# Fitting a minibinder to a Bacteroidota acyltransferase

This site on a Bacteroidota acyltransferase posed a mixed chemical problem. Greasy helical side chains lay among arginines and lysines, with more polar loops alongside, so a binder had to cover nonpolar surface without burying charges unpaired.

Target sequence: MKRLLQIFSSSQLIRPVSKLILYTIGFLERIWSNIKYRALVHECSNSICHFTTEIKYGENIKVGKDTRIGKNCTLGGKGGITIGRNVVLSKFVTIETAGLDLAEGPPYNHHIAKPIFIEDGVWIGTNSSVLSGITIGKNSIIGAGVVVTKDIPANSIIVGLGNRNLK

Starting 75-residue helical binder: SVNDEIDEIYEGAVEKAYKIAKEKGLSVFEQEIYVSIYQFATILKVLAIIAKEVGDEKAHEALVKAHEELKNKYL

In silico complex, binder last:
């Protein structure tokens, strides 16, 4: 312990030891990401998910091969989430199957969960959300900062408010 | 210098590991495993350099050996 502290306080070795610690943390985070993901999502094939992503009801989540789930996403799987192959979820993407049941009116204290389907080849941009019961058709691109409120046809490019489709 | 040597080892190491894994045709998950092993090999290499710098020859030799075995077997 004392020898390591003396080495670390040396101006010659402070930066290389600090970089080693940061690199080691990154390595451990990569390992933990795979452990956590595989423990919580039983049907995850050859996909990957960052450990910072919150996974709720992972037993109801299916993810196809070669899909990448980025940092700080939320997967709320109560109603079932099916993600296809070669899908990319960027940072801070929310996929939430739970919603409030509006049909009974106030007071709003009833919750329902509807399945979400994200088909093959979909790319979802940073800070976007997919609401309960939505299907996103294959090979579609969802821009950053989009709240998807309705089903998206295949091969769409969705941007901005109101889910404007540039195709 | 030891700082320069270590900096060169880290520069683009993760990106380089991904490039090699993709050239090998690995799936997304297999790429993560490969990159993890590559990172561990990098950690061993840097530890060996630090061990030599502080004069711990026994640790240096063990770390060089561990790095070579990991590299040859998995990379």
């Amino acid at each position: 312990m004392k020898r390591l502290l003396q080495i670390f306080s040396s101006s010659q070795l402070i930066r290389p030891v600090s970089k080693l610690i940061l690199y080691t943390i990154g390595f451990l985070e990569r390992i933990w990401s795979n452990i956590k993901y595989r423990a919580l999502v039983h049907e995850c094939s050859n996909s990957i998910c960052h450990f910072t992503t919150e996974i709720k009801y992972g037993e109801n989540i299916k993810v196809g091969k070669d899909t990448r789930i980025g940092k700080n996403c939320t997967l709320g799987g109560k109603g079932g989430i099916t993600i296809g192959r070669n899908v990319v979820l960027s940072k801070f993407v929310t996929i939430e199957t739970a919603g409030l049941d509006l049909a009974e009116g106030p007071p709003y204290n009833h919750h329902i969960a509807k399945p979400i389907f994200i088909e093959d080849g979909v790319w979802i941009g940073t800070n976007s959300s997919v609401l309960s019961g939505i299907t996103i058709g294959k090979n579609s691109i969802i821009g950053a900062g989009v709240v998807v409120t309705k089903d998206i046809p295949a091969n769409s490019i969705i941007v901005g408010l109101g889910n404007r489709n540039l195709k | 210098s030891v700082n320069d040597e270590i900096d060169e080892i880290y520069e683009g190491a993760v990106e380089k590991a991904y490039k090699i894994a993709k050239e090998k045709g690995l799936s997304v998950f297999e790429q993560e495993i490969y990159v993890s092993i590559y990172q561990f090999a990098t950690i061993l290499k840097v530890l060996a350099i630090i061990a030599k710098e502080v004069g711990d020859e026994k640790a240096h030799e063990a770390l060089v050996k561990a790095h070579e075995e990991l590299k040859n077997k998995y990379l």

Every structure and binding effect here was computed, and none was observed in an experiment. Each round applied its swaps to the best design so far, the current lead.

## Round 1: N3H and D7N

The complex with the binder bearing N3H and D7N was predicted to be looser than with the starting design. In the binder's first helix, N3 had hydrogen-bonded to the backbone of target Q12, and D7 had formed salt bridges with target R15 and K19. Histidine kept only the packing against target P16, while the neutral N7 just grazed K19. Losing charge pairing was a plausible cause, although the two swaps were not separated. The starting design stayed.

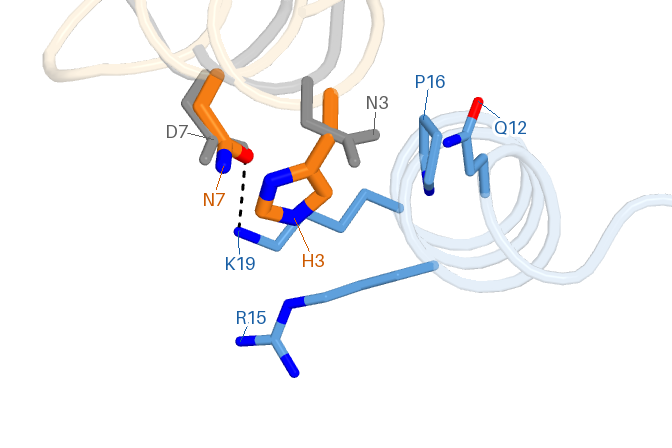
N3H and D7N near target Q12, R15, P16 and K19, with old side chains gray, new ones orange and target residues blue. These views use one predicted model apiece and draw its polar contacts as dashes; the text follows the consensus of the predictions, so the two can differ.

## Round 2: I6V and F29Y

Let's talk about I6V and F29Y. Together they helped predicted binding. The smaller V6 still rested on target P16. In helix 3, F29 had lain against target N34, R38 and N46, and tyrosine traded N34 for I48. Elsewhere, binder Y10 reached target L20, and binder V54 lost a backbone hydrogen bond to target R3.

A ring with a hydroxyl may have suited that polar patch, but neither swap could be credited alone. Both went into the new lead.

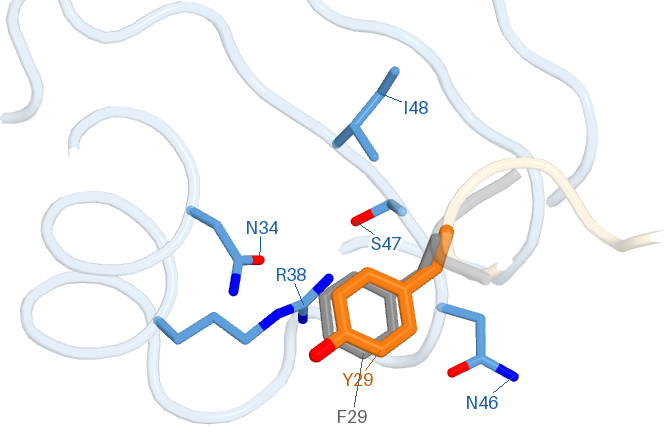
F29Y beside target N34, R38, N46, S47 and I48.

## Round 3: D7E and V46S

Here D7E and V46S kept predicted binding about steady. Glutamate preserved the salt bridges to target R15 and K19 despite its extra length. In helix 3, serine gave up most of valine's contact with target L20. That suggested valine had contributed little, unless the swaps offset each other. Neither was kept.

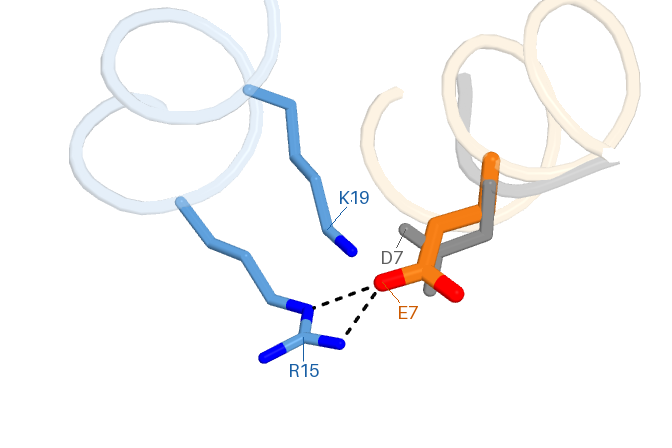
D7E with target R15 and K19.

## Round 4: A13S

With A13S, the complex was likely no different in strength from the current lead's. This helix 2 alanine had only brushed target Y23, and serine added a hydrogen bond to it. Such a bond must repay the cost of pulling both groups out of water, which may explain the lack of gain. Alanine stayed.

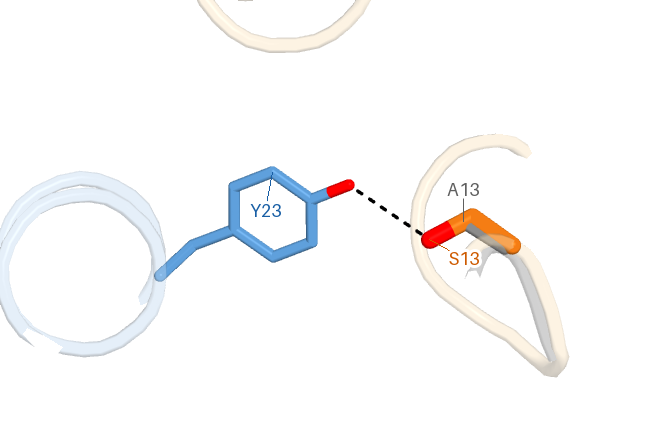
A13S next to target Y23.

## Round 5: L70I

Next came L70I, which left predicted binding essentially unchanged. Neither side chain at this helix 4 position made lasting contact with the target, so exchanging one isomer for the other gave the interface little to respond to. The swap was dropped.

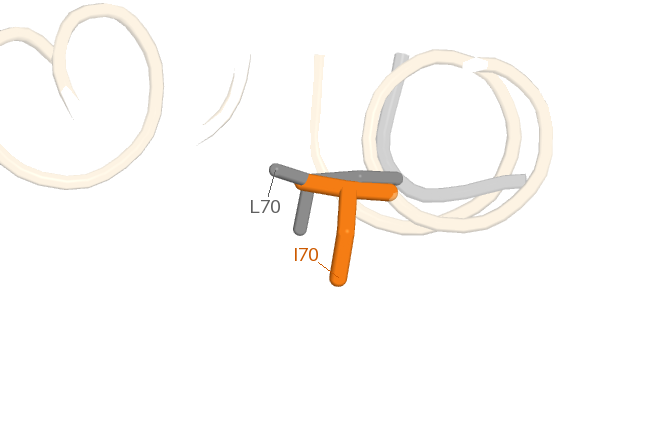
L70I, with no target residue close enough to be drawn.

## Round 6: V35A and S36M

Here V35A and S36M lowered predicted binding sharply. In helix 3, V35 had packed against target R30, which alanine hardly reached. S36 had only skimmed target F27, R30 and I31, whereas methionine pressed against R30 and I31.

An arginine's long hydrocarbon stem is a useful packing surface. Removing valine may have left it unsupported, or methionine may have crowded a spot suited to something small. Both swaps were discarded.

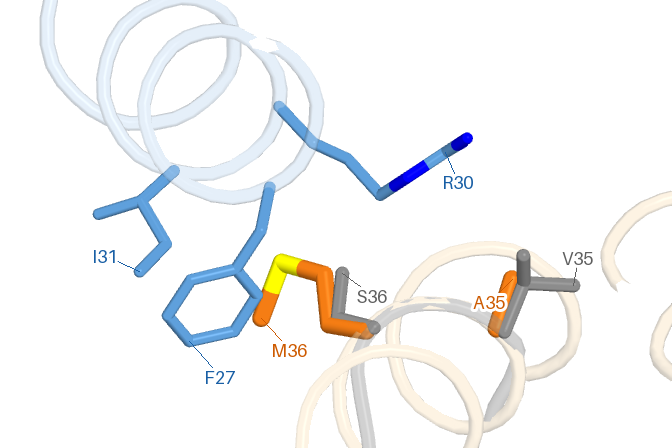
V35A and S36M around target F27, R30 and I31.

## Round 7: Q31V and D56E

The complex carrying Q31V and D56E was likely much looser than with the current lead. Binder Q31, in helix 3, had made glancing contact with target R68, and valine made none that lasted. Binder D56, in a loop, had formed a salt bridge with target R3, which glutamate did not keep. Packing also shifted elsewhere.

The same charge did not guarantee the same pairing, and a β-branched valine may have strained the helix. These peripheral contacts did not fully explain so large a drop, and the lead stood.

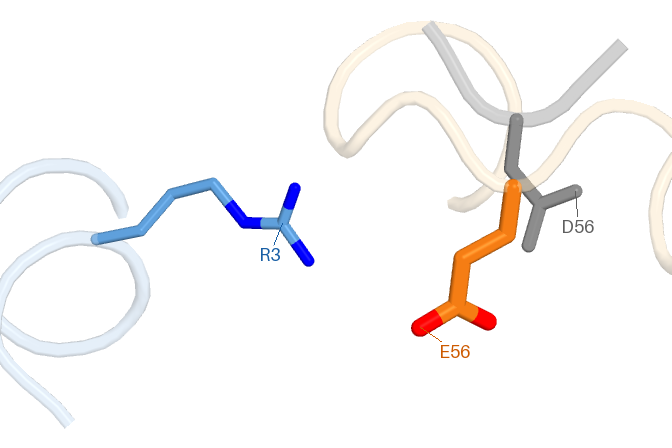
D56E near target R3.

## Round 8: Y18V

Let's talk about Y18V. It made no clear difference to predicted binding. The helix 2 tyrosine had hydrogen-bonded to target R30, which valine could not do. Meanwhile, binder E32 gained packing against R30, and binder Q31 formed a hydrogen bond to target R68. Those adjustments may have covered the loss. Tyrosine was retained.

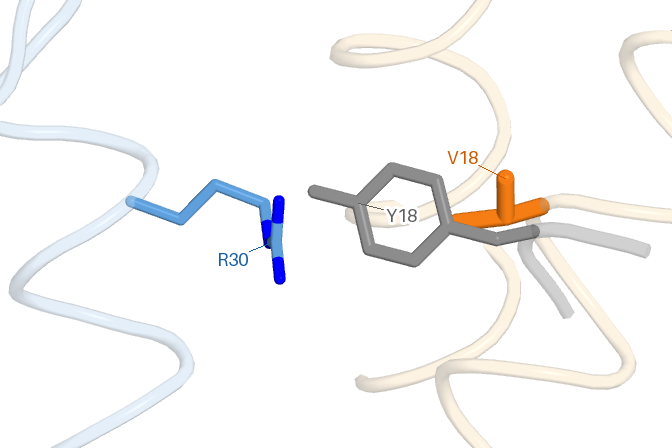
Y18V with target R30.

## Round 9: D7E and I43L

Here D7E and I43L lowered predicted binding. This time glutamate paired with target K19 but not R15. In helix 3, I43 had nestled among target L20, Y23, T24 and F27, while leucine reached only the aromatic residues. Binder V6 and L47 also lost their packing against target P16 and L20, respectively.

Since D7E had been tolerated in round 3, suspicion fell on leucine's different branching, though it was never tested alone. Neither swap was kept.

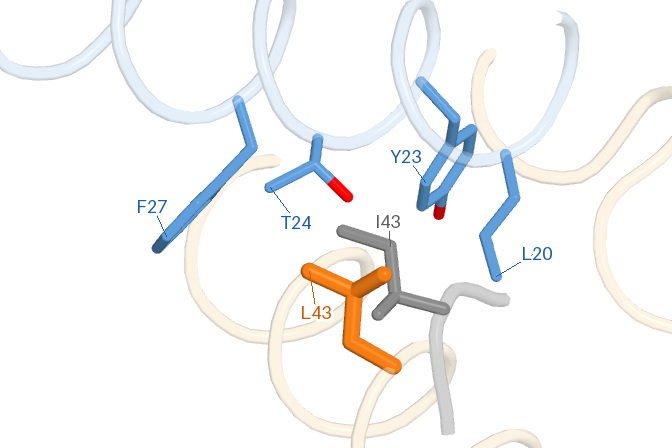
I43L among target L20, Y23, T24 and F27.

## Round 10: Q39E

The complex bearing Q39E was likely about as tight as the current lead's. In helix 3, glutamine had lain against target Y23 and F27 and hydrogen-bonded to R30. Glutamate kept that packing and formed a salt bridge with R30. The arginine already had an acidic partner in binder E32, so another charge may have earned only enough to pay for its partial burial. Glutamine stayed.

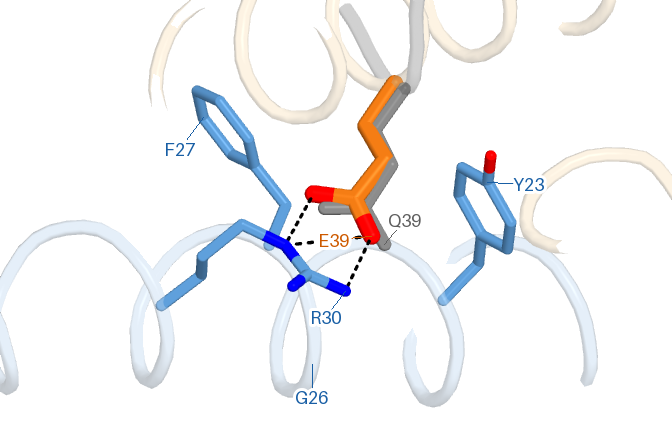
Q39E with target Y23, G26, F27 and R30.

## Round 11: N3D and Y10R

Now consider N3D and Y10R, which together helped predicted binding. N3 had been resting on target P16, and aspartate added salt bridges to target R15 and K19, while binder D7 let go of R15. Further along helix 1, arginine kept tyrosine's packing on target K19 and Y23, lost L20, and brought a positive charge close to K19.

The new acid looked like the more probable benefit, perhaps outweighing that repulsion. Both swaps were carried forward.

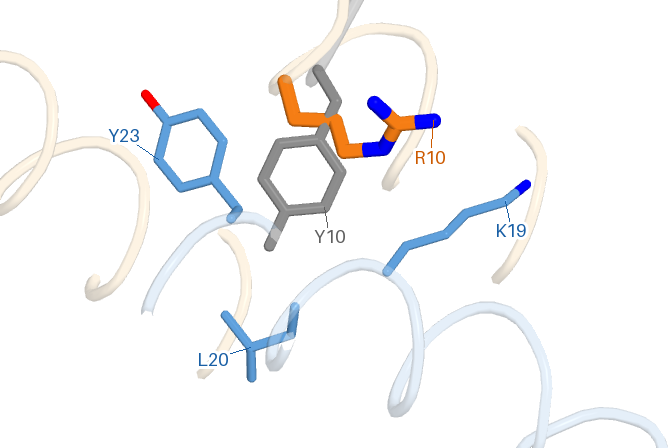
Y10R beside target K19, L20 and Y23.

## Round 12: V28S and I43T

Here V28S and I43T lowered predicted binding severely. In helix 3, V28 had sat against target I48, D66 and R68, with a backbone hydrogen bond to D66, while I43 had occupied the patch around target Y23 and F27. The variant could not be placed reliably on the target, so its contacts were unknown. Putting small hydroxyl side chains at both nonpolar positions plausibly removed too much packing. The lead held.

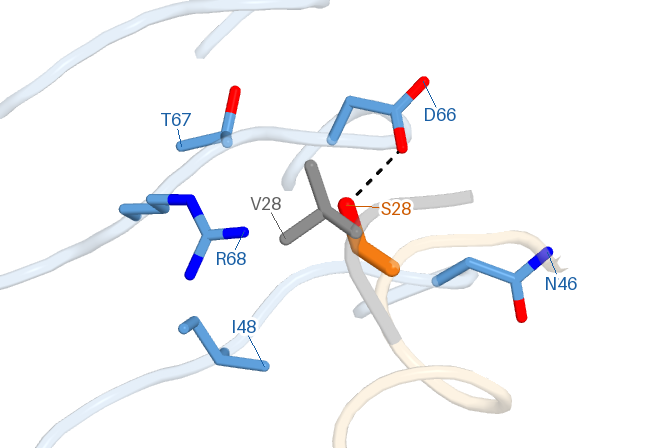
V28S with target N46, I48, D66, T67 and R68.

## Round 13: R10E and V28H

With R10E and V28H, the complex was likely far looser than with the current lead. Again, no trustworthy binding geometry emerged. On charge alone, glutamate should have suited target K19 better than arginine had, whereas histidine was bulkier and more polar than the valine beside target I48.

Both replacements of V28 had now accompanied large losses, suggesting a need for a compact nonpolar residue, but each came with another swap. This pair was dropped.

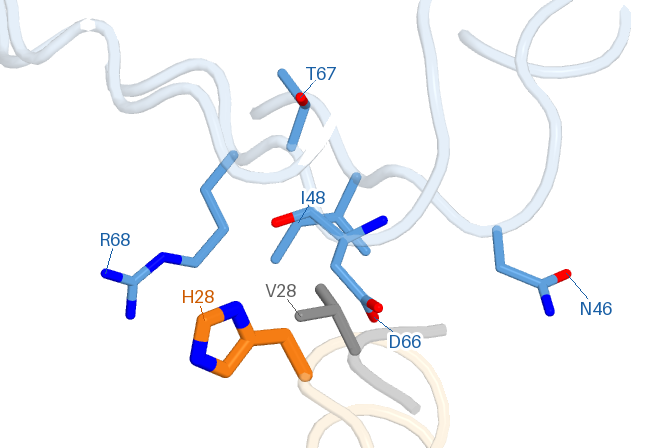
V28H with target N46, I48, D66, T67 and R68.

## Round 14: V46M

Let's talk about V46M. It helped predicted binding. Valine had packed only against target L20, while the longer, flexible methionine reached Y23 too. Binder I50 gained contact with L20 as binder I43 lost it.

This fitted round 3. If valine was too short to contribute much, serine would cost little, while a longer nonpolar chain could cover more surface. Methionine joined the lead.

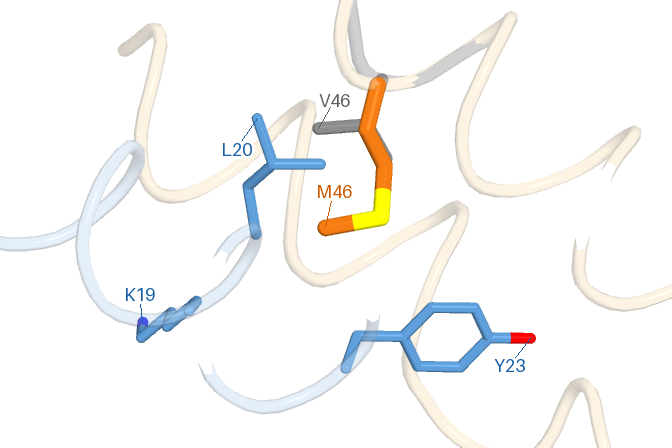
V46M near target K19, L20 and Y23.

## Round 15: D3A

Here D3A lowered predicted binding. Alanine still touched target P16 but gave up aspartate's packing against target R15 and its salt bridges to R15 and K19. As a lone swap, it supported the idea that the acid had helped in round 11. Aspartate stayed.

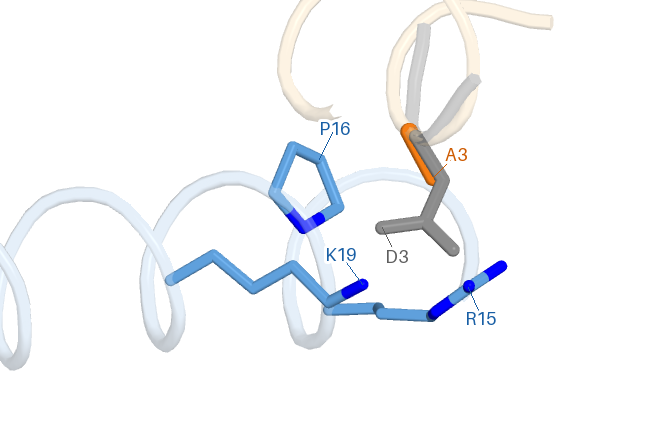
D3A beside target R15, P16 and K19.

## What the predictions favored

The best design came from round 14 and carried N3D, I6V, Y10R, F29Y and V46M. Its interface was modelled with confidence, and it was predicted to bind far better than the start.

Final sequence: SVDDEVDEIREGAVEKAYKIAKEKGLSVYEQEIYVSIYQFATILKMLAIIAKEVGDEKAHEALVKAHEELKNKYL

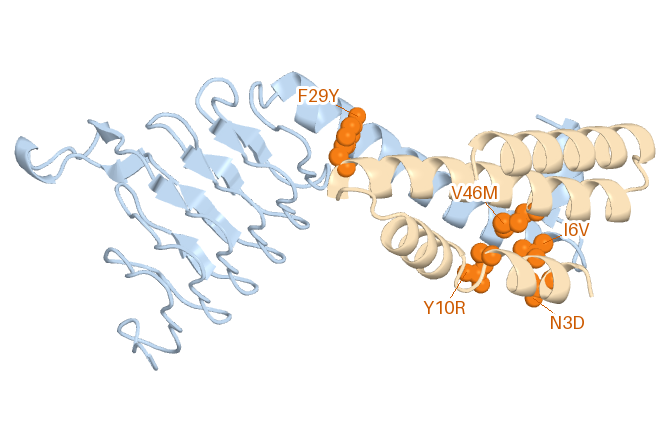
The whole final complex, with the target pale blue, the binder pale orange and side chains that differ from the start as orange spheres.

The predictions favored acids at binder positions 3 and 7, facing target R15 and K19, and nonpolar packing from helix 3 across target L20, Y23 and F27. A long methionine suited position 46, and isoleucine appeared to suit 43. Compact valines at 28, against target I48, and at 35, against target R30, also seemed worth keeping, though that evidence came from paired swaps. Binder E32 and Q39 supplied polar partners for R30, and an aromatic ring at 29 lay against target R38 and N46.

Extra polar bonds from positions 13 and 39 brought no predicted gain. The changes to avoid were neutralizing the helix 1 acids and, less certainly, making 28 or 43 polar, shrinking 35 while enlarging 36, or altering Q31 and D56 together.